The target was the PTS cellobiose transporter subunit IIB from Heyndrickxia.

Target sequence: MQLAFLFDFFHLQAEKNRNKSKTFSNYNESVKKRQEESIMGDEKIRILLVCSAGMSTSLLMEKMQNSARDRGINAEVMAMSSTEADKFLTKEHVDVLLLGPQVRYMKKKYEKTLAKTDIPLAVIDMKDYGKMNGEKVLDAALQLVNAGK

Starting binder sequence: PIIIRKGNAALIIFPRDDYYDVLFIFRDDDGIYWIFPARVPKSYGIDTILDDFRDMRKEFYGIDD

Backbone model:
């Protein structure tokens, strides 16, 4: 009973967060400002998170972005559902793609999608995801980007 | 719902029309429960969910079965 309640609560929050997605325009404006600041030759690292639940992923995204800012790292962190990411990847470049641990089953799909690219792919560590440890997840993403150079 | 227990871990699967609602549940050494909800299209099948549960359990506990 308690676990079923938590399940419904997470899905209800995801739907309510989609209905409140208009409030995320502030995130887009912040990202746009940082891109403008990096026009003069800075390398911006674009990190895409693909997860199942919107609220948990948005918080992880914010914590990763805060860590990058605090450390002077020119990075842009984006979080999307798989459906949104599929469309996004047809139009936009990313430097690394990270999968939430509960969408691990999508790894083979994205291996095929990224097969002709240099974009590294990994599944986020379960405990880092569960604790929303933005610093460790950011470090893992940057390590993957650097290993591909 | 389909309920599978394995030691300190549990998998709960709620069949819906076109997808499974899934809870991956892991109790750590401090007695704290970690819950990873997912929505899995039925096209992937239950065997995919069972494989993911096994792999997540191994990662969470550091088990090499």
């Amino acid at each position: 009973m308690q676990l079923a309640f938590l399940f419904d609560f997470f899905h209800l929050q995801a739907e309510k967060n989609r209905n409140k997605s208009k409030t995320f325009s502030n995130y887009n404006e912040s990202v746009k400002k940082r891109q403008e600041e990096s026009i003069m030759g800075d390398e911006k690292i674009r990190i895409l998170l693909v997860c199942s639940a919107g609220m948990s992923t948005s918080l992880l995204m914010e914590k990763m972005q805060n860590s990058a800012r605090d450390r002077g790292i020119n990075a842009e962190v984006m979080a999307m559902s798989s459906t949104e990411a599929d469309k996004f990847l047809t139009k936009e470049h990313v430097d690394v793609l990270l999968l939430g641990p509960q969408v691990r089953y999508m790894k083979k799909k994205y291996e095929k999608t990224l097969a002709k690219t240099d974009i590294p792919l990994a599944v986020i560590d379960m405990k880092d995801y569960g604790k929303m440890n933005g610093e460790k997840v950011l470090d893992a993403a940057l390590q993957l980007v650097n290993a591909g150079k | 719902p389909i309920i599978i227990r394995k030691g300190n871990a549990a998998l709960i699967i709620f069949p819906r029309d076109d997808y499974y609602d899934v809870l991956f549940i892991f109790r750590d050494d401090d007695g704290i429960y970690w819950i990873f909800p997912a929505r899995v299209p039925k096209s992937y099948g239950i065997d995919t969910i069972l494989d993911d549960f096994r792999d997540m359990r191994k990662e969470f506990y550091g088990i090499d079965d």

All structures and binding outcomes described here were predicted by computer rather than measured.

The first mutant was F36N/M56H. Binder F36, on strand 4, lay against target P101, M126, Y129 and G130, while M56, on the binder's helix, touched target Q102 and M126. Predicted affinity worsened greatly, and no reliable binding arrangement emerged. Polar side chains probably suited this largely nonpolar patch poorly. The starting design remained the baseline.

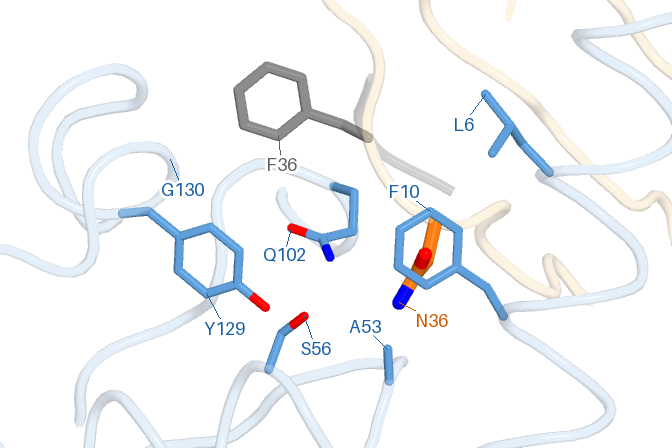
F36N on the earlier pose near target Q102, Y129 and G130, with the old side chain gray, the new one orange and target residues blue. Here and below, any dashes link polar atoms that lie close in one sampled model; the text counts only contacts that most of the models share.

In A38T/D52H, strand residue A38 had touched target Q102, and helix residue D52 had rested against target Y105 and hydrogen-bonded to its backbone. The modelled complex seemed far more loosely bound, and its geometry was uncertain. Either larger side chain may have crowded the interface.

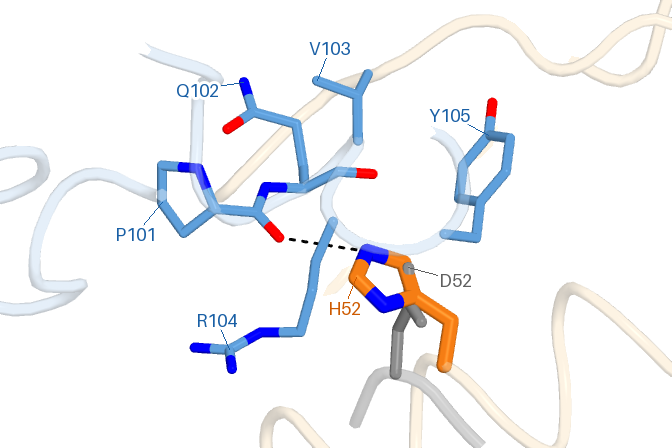
D52H beside target Q102, R104 and Y105.

R39M/D52F changed D52 again, along with strand residue R39, which made backbone hydrogen bonds with target S52 and Y105. The binder was predicted to be much looser than the baseline and could not be placed reliably. A ring at position 52 may have been too bulky, though neither ring was tested alone.

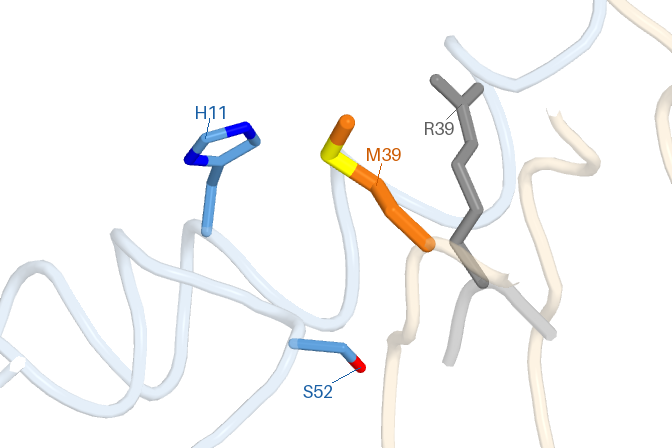
R39M near target H11 and S52.

Y44E/D52E replaced two binder residues that leaned on target Y105, one from a loop and one from the helix. Predicted binding rose, and this became the baseline. E44 still touched target Y105, while E52 lay against target Q102 and R104 and hydrogen-bonded to the backbone of R104 and Y105. Glutamate's longer reach may have helped, but Y44E could also have contributed.

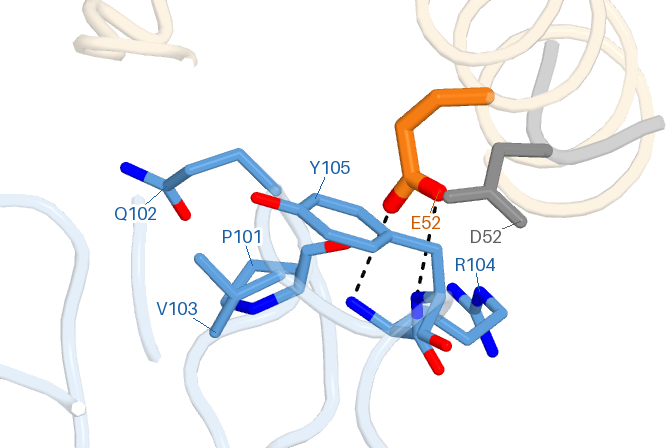
D52E alongside target residues P101 to Y105.

F36V/F60V shortened both F36, on the patch around target Y129, and helix residue F60, which touched target M126 and K127 and made a backbone hydrogen bond with the latter. Computed affinity worsened sharply, leaving no trustworthy pose. Valine is hydrophobic, but probably could not cover the surface that a phenyl ring did.

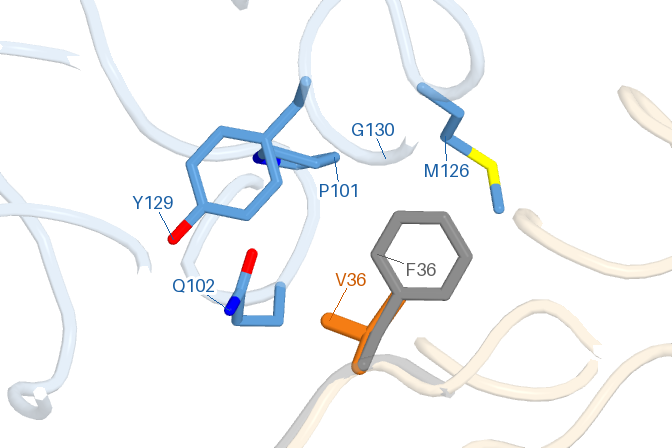
F36V on the earlier pose, with target P101, M126, Y129 and G130.

In F26L/A38P, F26 on strand 3 had contacted target M126, and A38 had contacted target Q102. The predicted complex seemed much more loosely bound, without a dependable arrangement. Proline lacks a backbone amide hydrogen and may have disturbed strand 4.

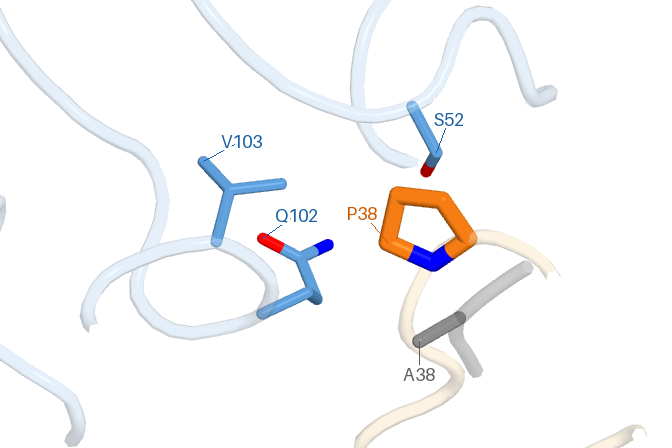
A38P near target S52, Q102 and V103.

F24L/R39K altered F24, which met target Q102 from strand 3, and R39, which retained its backbone hydrogen bond with target S52. The binder was expected to be looser than the baseline. L24 and K39 only grazed those partners, although binder M56 gained contact with target P101. That gain apparently did not make up for the weakened strand contacts.

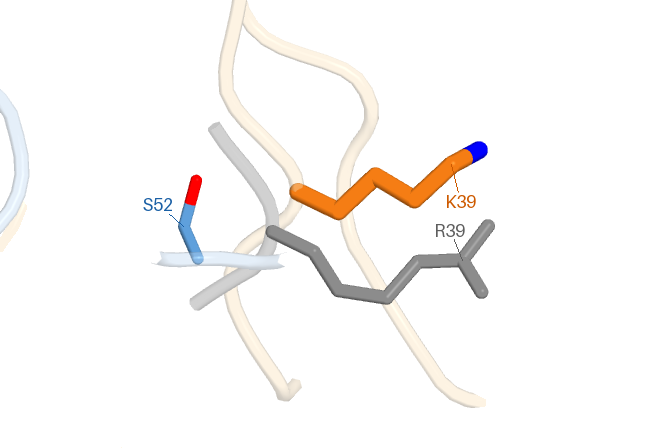
R39K beside target S52.

A38T/E59Y revisited the alanine facing target Q102 and changed helix residue E59. This glutamate formed a salt bridge with target R104, touched target M126 and hydrogen-bonded to its backbone, and sat near the like charge of target D125. Predicted binding dropped steeply. T38 kept the Q102 contact and added a hydrogen bond to target S52, but Y59 hardly reached R104 or M126. Losing the glutamate's interactions plausibly outweighed any relief from charge repulsion.

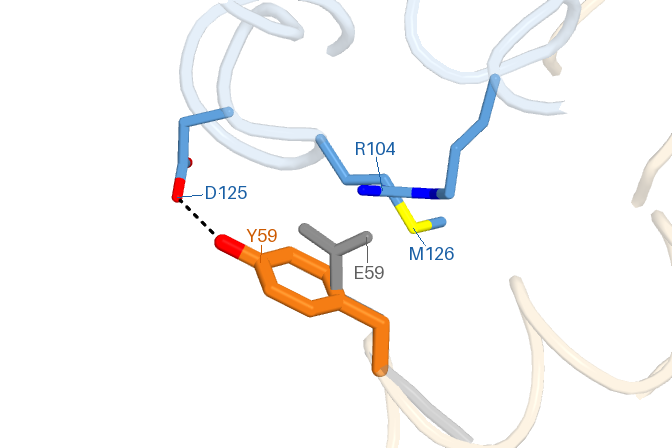
E59Y with target R104, D125 and M126, the old binder laid onto the new pose.

I32N/E52G changed I32, a strand 4 residue without lasting target contact, and removed the side chain that engaged target Q102, R104 and Y105. Predicted affinity improved, and both substitutions entered the baseline. Neither new residue held a steady contact, but the binder shifted, bringing its F36 against target Q102 and its M56 against target P101. Glycine may have allowed this repositioning, though an indirect effect of N32 remained possible.

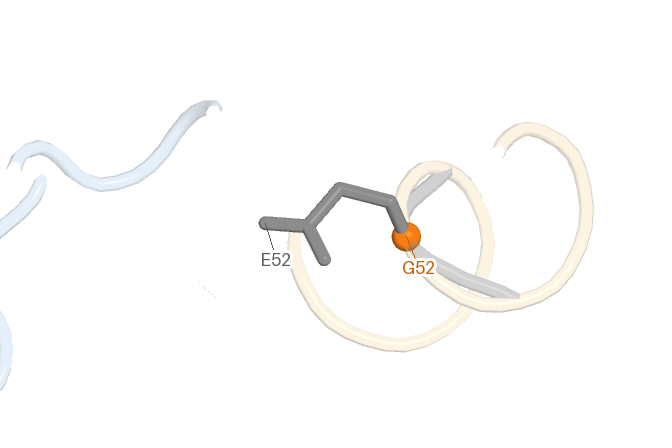
E52G, with the old binder laid onto the new pose and no target residue near enough to draw.

F24M/F26E replaced the strand 3 rings that touched target Q102 and M126, respectively. The modelled complex seemed far more loosely bound, and the binder's placement was unresolved. Burying a carboxylate beside methionine was probably costly, and losing the F24 ring may have added to the cost.

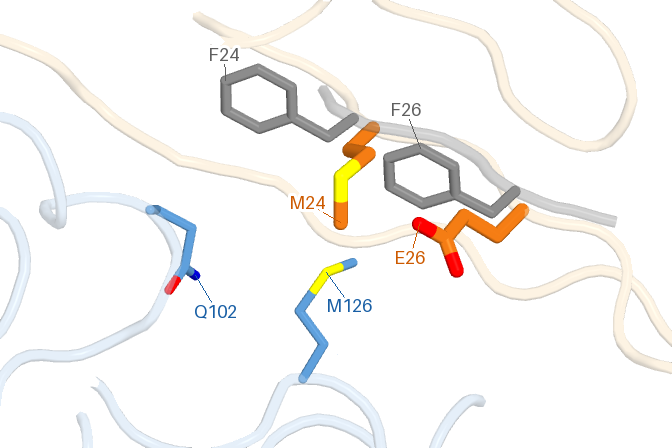
F24M/F26E on the earlier pose, with target Q102 and M126.

In E44I/M56L, loop residue E44 had touched target Y105, and M56 had spanned target P101, Q102 and M126. The binder was predicted to be looser than the baseline. Both new residues kept the same partners, so the contacts did not explain the decline.

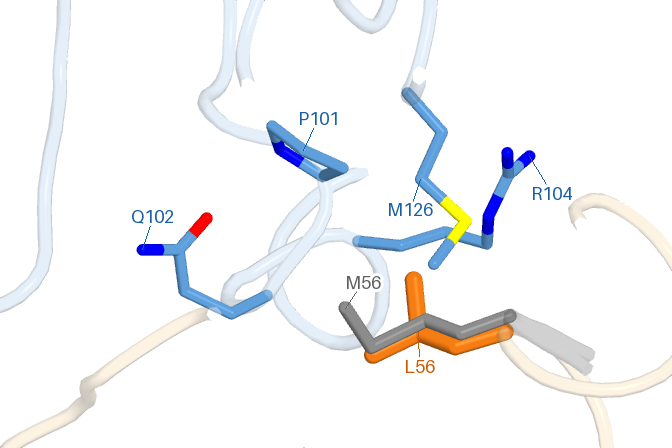
M56L among target P101, Q102, R104 and M126.

F14Y/V22I involved F14 on strand 2, which touched target L3, and V22 on strand 3, which brushed target F7. Predicted binding stayed about level, and the baseline was kept. Neither new residue made a lasting contact, and binder F36 lost its contact with target Q102, suggesting that these interactions mattered little.

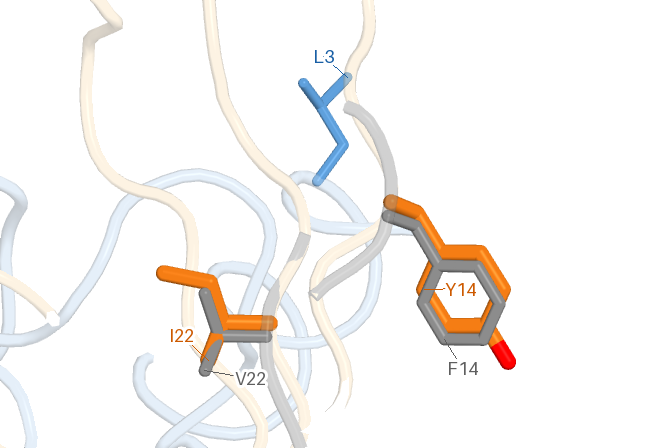
F14Y/V22I with target L3.

F26M/A38M put methionines at the strand positions facing target M126 and Q102. Computed affinity worsened greatly, with no credible pose. A long side chain may not have fitted where alanine sat, although F26M could have shared responsibility.

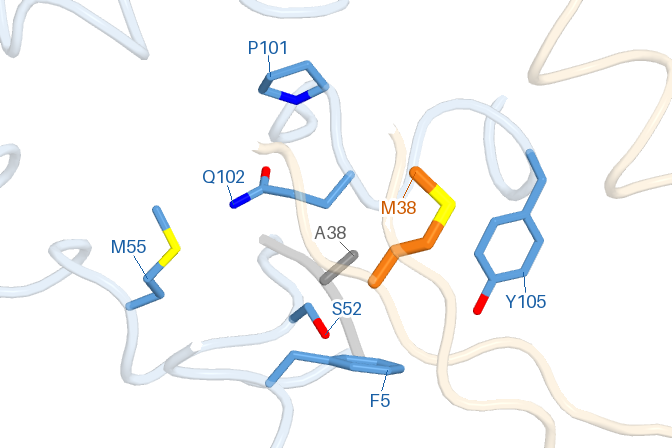
A38M near target S52, M55, P101, Q102 and Y105.

G52V/D55E changed two helix residues: G52 had no stable contact, and D55 only skimmed target R104. The predicted complex seemed more tightly bound, making this the new baseline. The pose shifted, with V52 resting against target Q102, R104 and Y105, and E55 against R104. Valine may have filled the space without the bulk of a ring, while glutamate probably reached farther than aspartate.

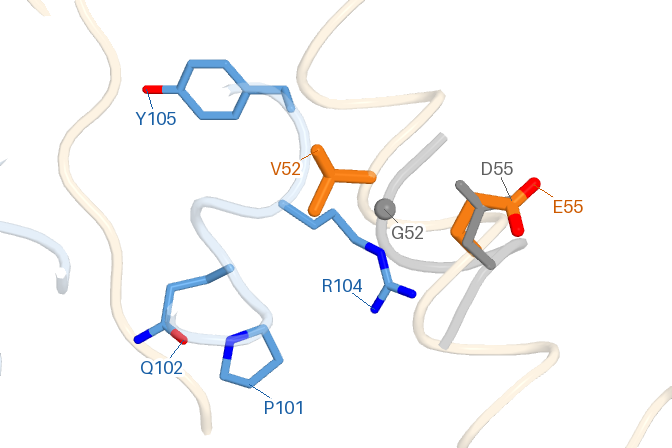
G52V/D55E with target P101, Q102, R104 and Y105.

In F26V/P41R, F26 had lain against target M126, while P41 on strand 4 only brushed target Y105. Predicted binding was on par with the baseline, so neither substitution was kept. V26 still contacted M126, and R41 grazed target T83. A ring at position 26 therefore seemed dispensable, at least in this combination.

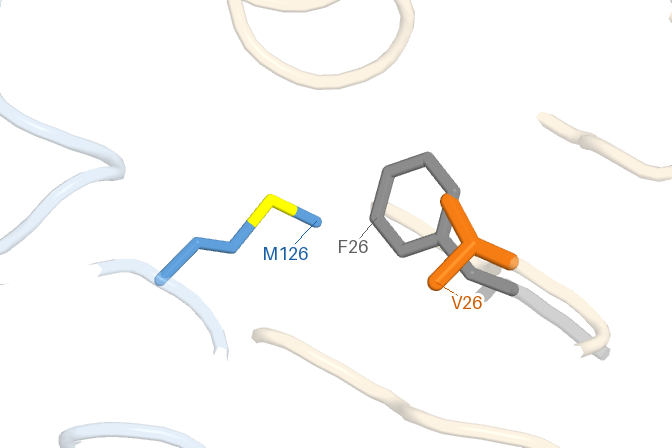
F26V beside target M126.

D30T/F36I changed a loop residue with no steady target contact and the ring that covered target P101, M126, Y129 and G130. Predicted binding dropped sharply. T30 remained unengaged, and I36 touched target Q102, M126 and Y129 but missed P101 and G130. Target Q102 also lost a backbone hydrogen bond with binder P37 and its contact with binder M56. A branched side chain probably seated strand 4 less well than a flat ring.

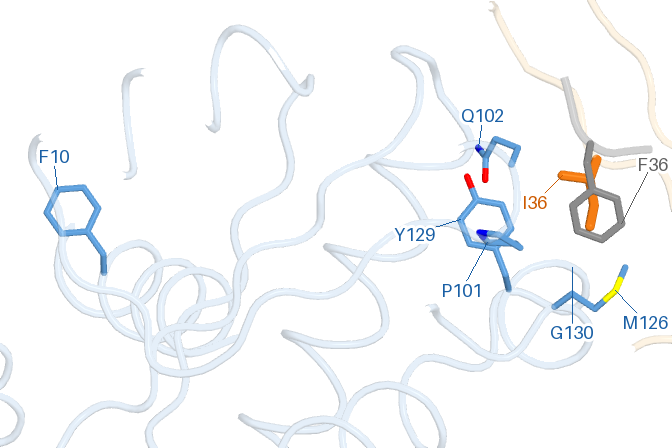
F36I among target P101, Q102, M126, Y129 and G130.

Y33W/F36V replaced the same ring together with Y33, a strand 4 residue lacking steady target contact. Predicted affinity worsened greatly. W33 made no lasting contact, and V36 reached only target Q102 and Y129. The binder shifted, its W34 left target K127, and its P37 lost the hydrogen bond with Q102. Binder E59 moved away from the like charge of target D125, but this apparently could not offset the lost packing.

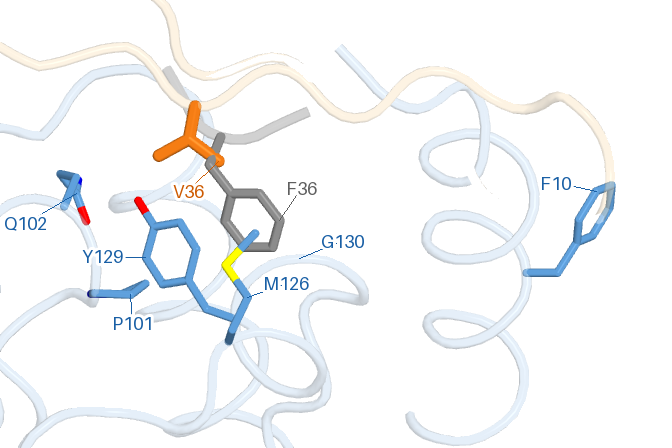
F36V among target P101, Q102, M126, Y129 and G130.

The best design overall carried I32N/Y44E/D52V/D55E relative to the start. It was predicted to bind far better than the starting binder, and its interface was modelled with confidence.

Final binder sequence: PIIIRKGNAALIIFPRDDYYDVLFIFRDDDGNYWIFPARVPKSEGIDTILDVFREMRKEFYGIDD

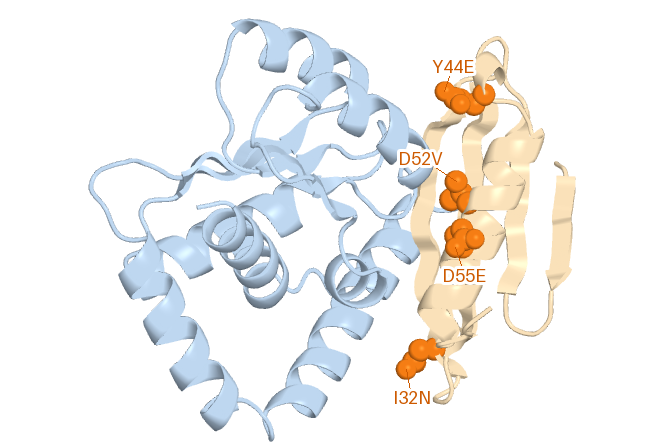
The final complex, with the target pale blue, the binder pale orange and side chains that differ from the start as orange spheres.

The predictions favored a binder that covered target P101, Q102, M126, Y129 and G130 with hydrophobic side chains. Phenylalanine at binder position 36 had the strongest support, since every mutant replacing it fared far worse, even when the accompanying substitution lay away from the interface. Around it, the best design kept aromatic F24, W34 and F60, flexible M56 and small A38, with backbone hydrogen bonds from P37 and R39 to target Q102 and S52. Binder position 26 accepted phenylalanine or valine against target M126.

Along target R104 and Y105, the predictions favored a compact valine at binder position 52 and glutamates at 44, 55 and 59, with E59 supplying the salt bridge to R104. They disfavored mutants with rings at 52 or 59, polar residues in the hydrophobic patch, smaller side chains at 36, or proline and larger residues at 38. Because the substitutions came in pairs, each of these single-position preferences remained an inference.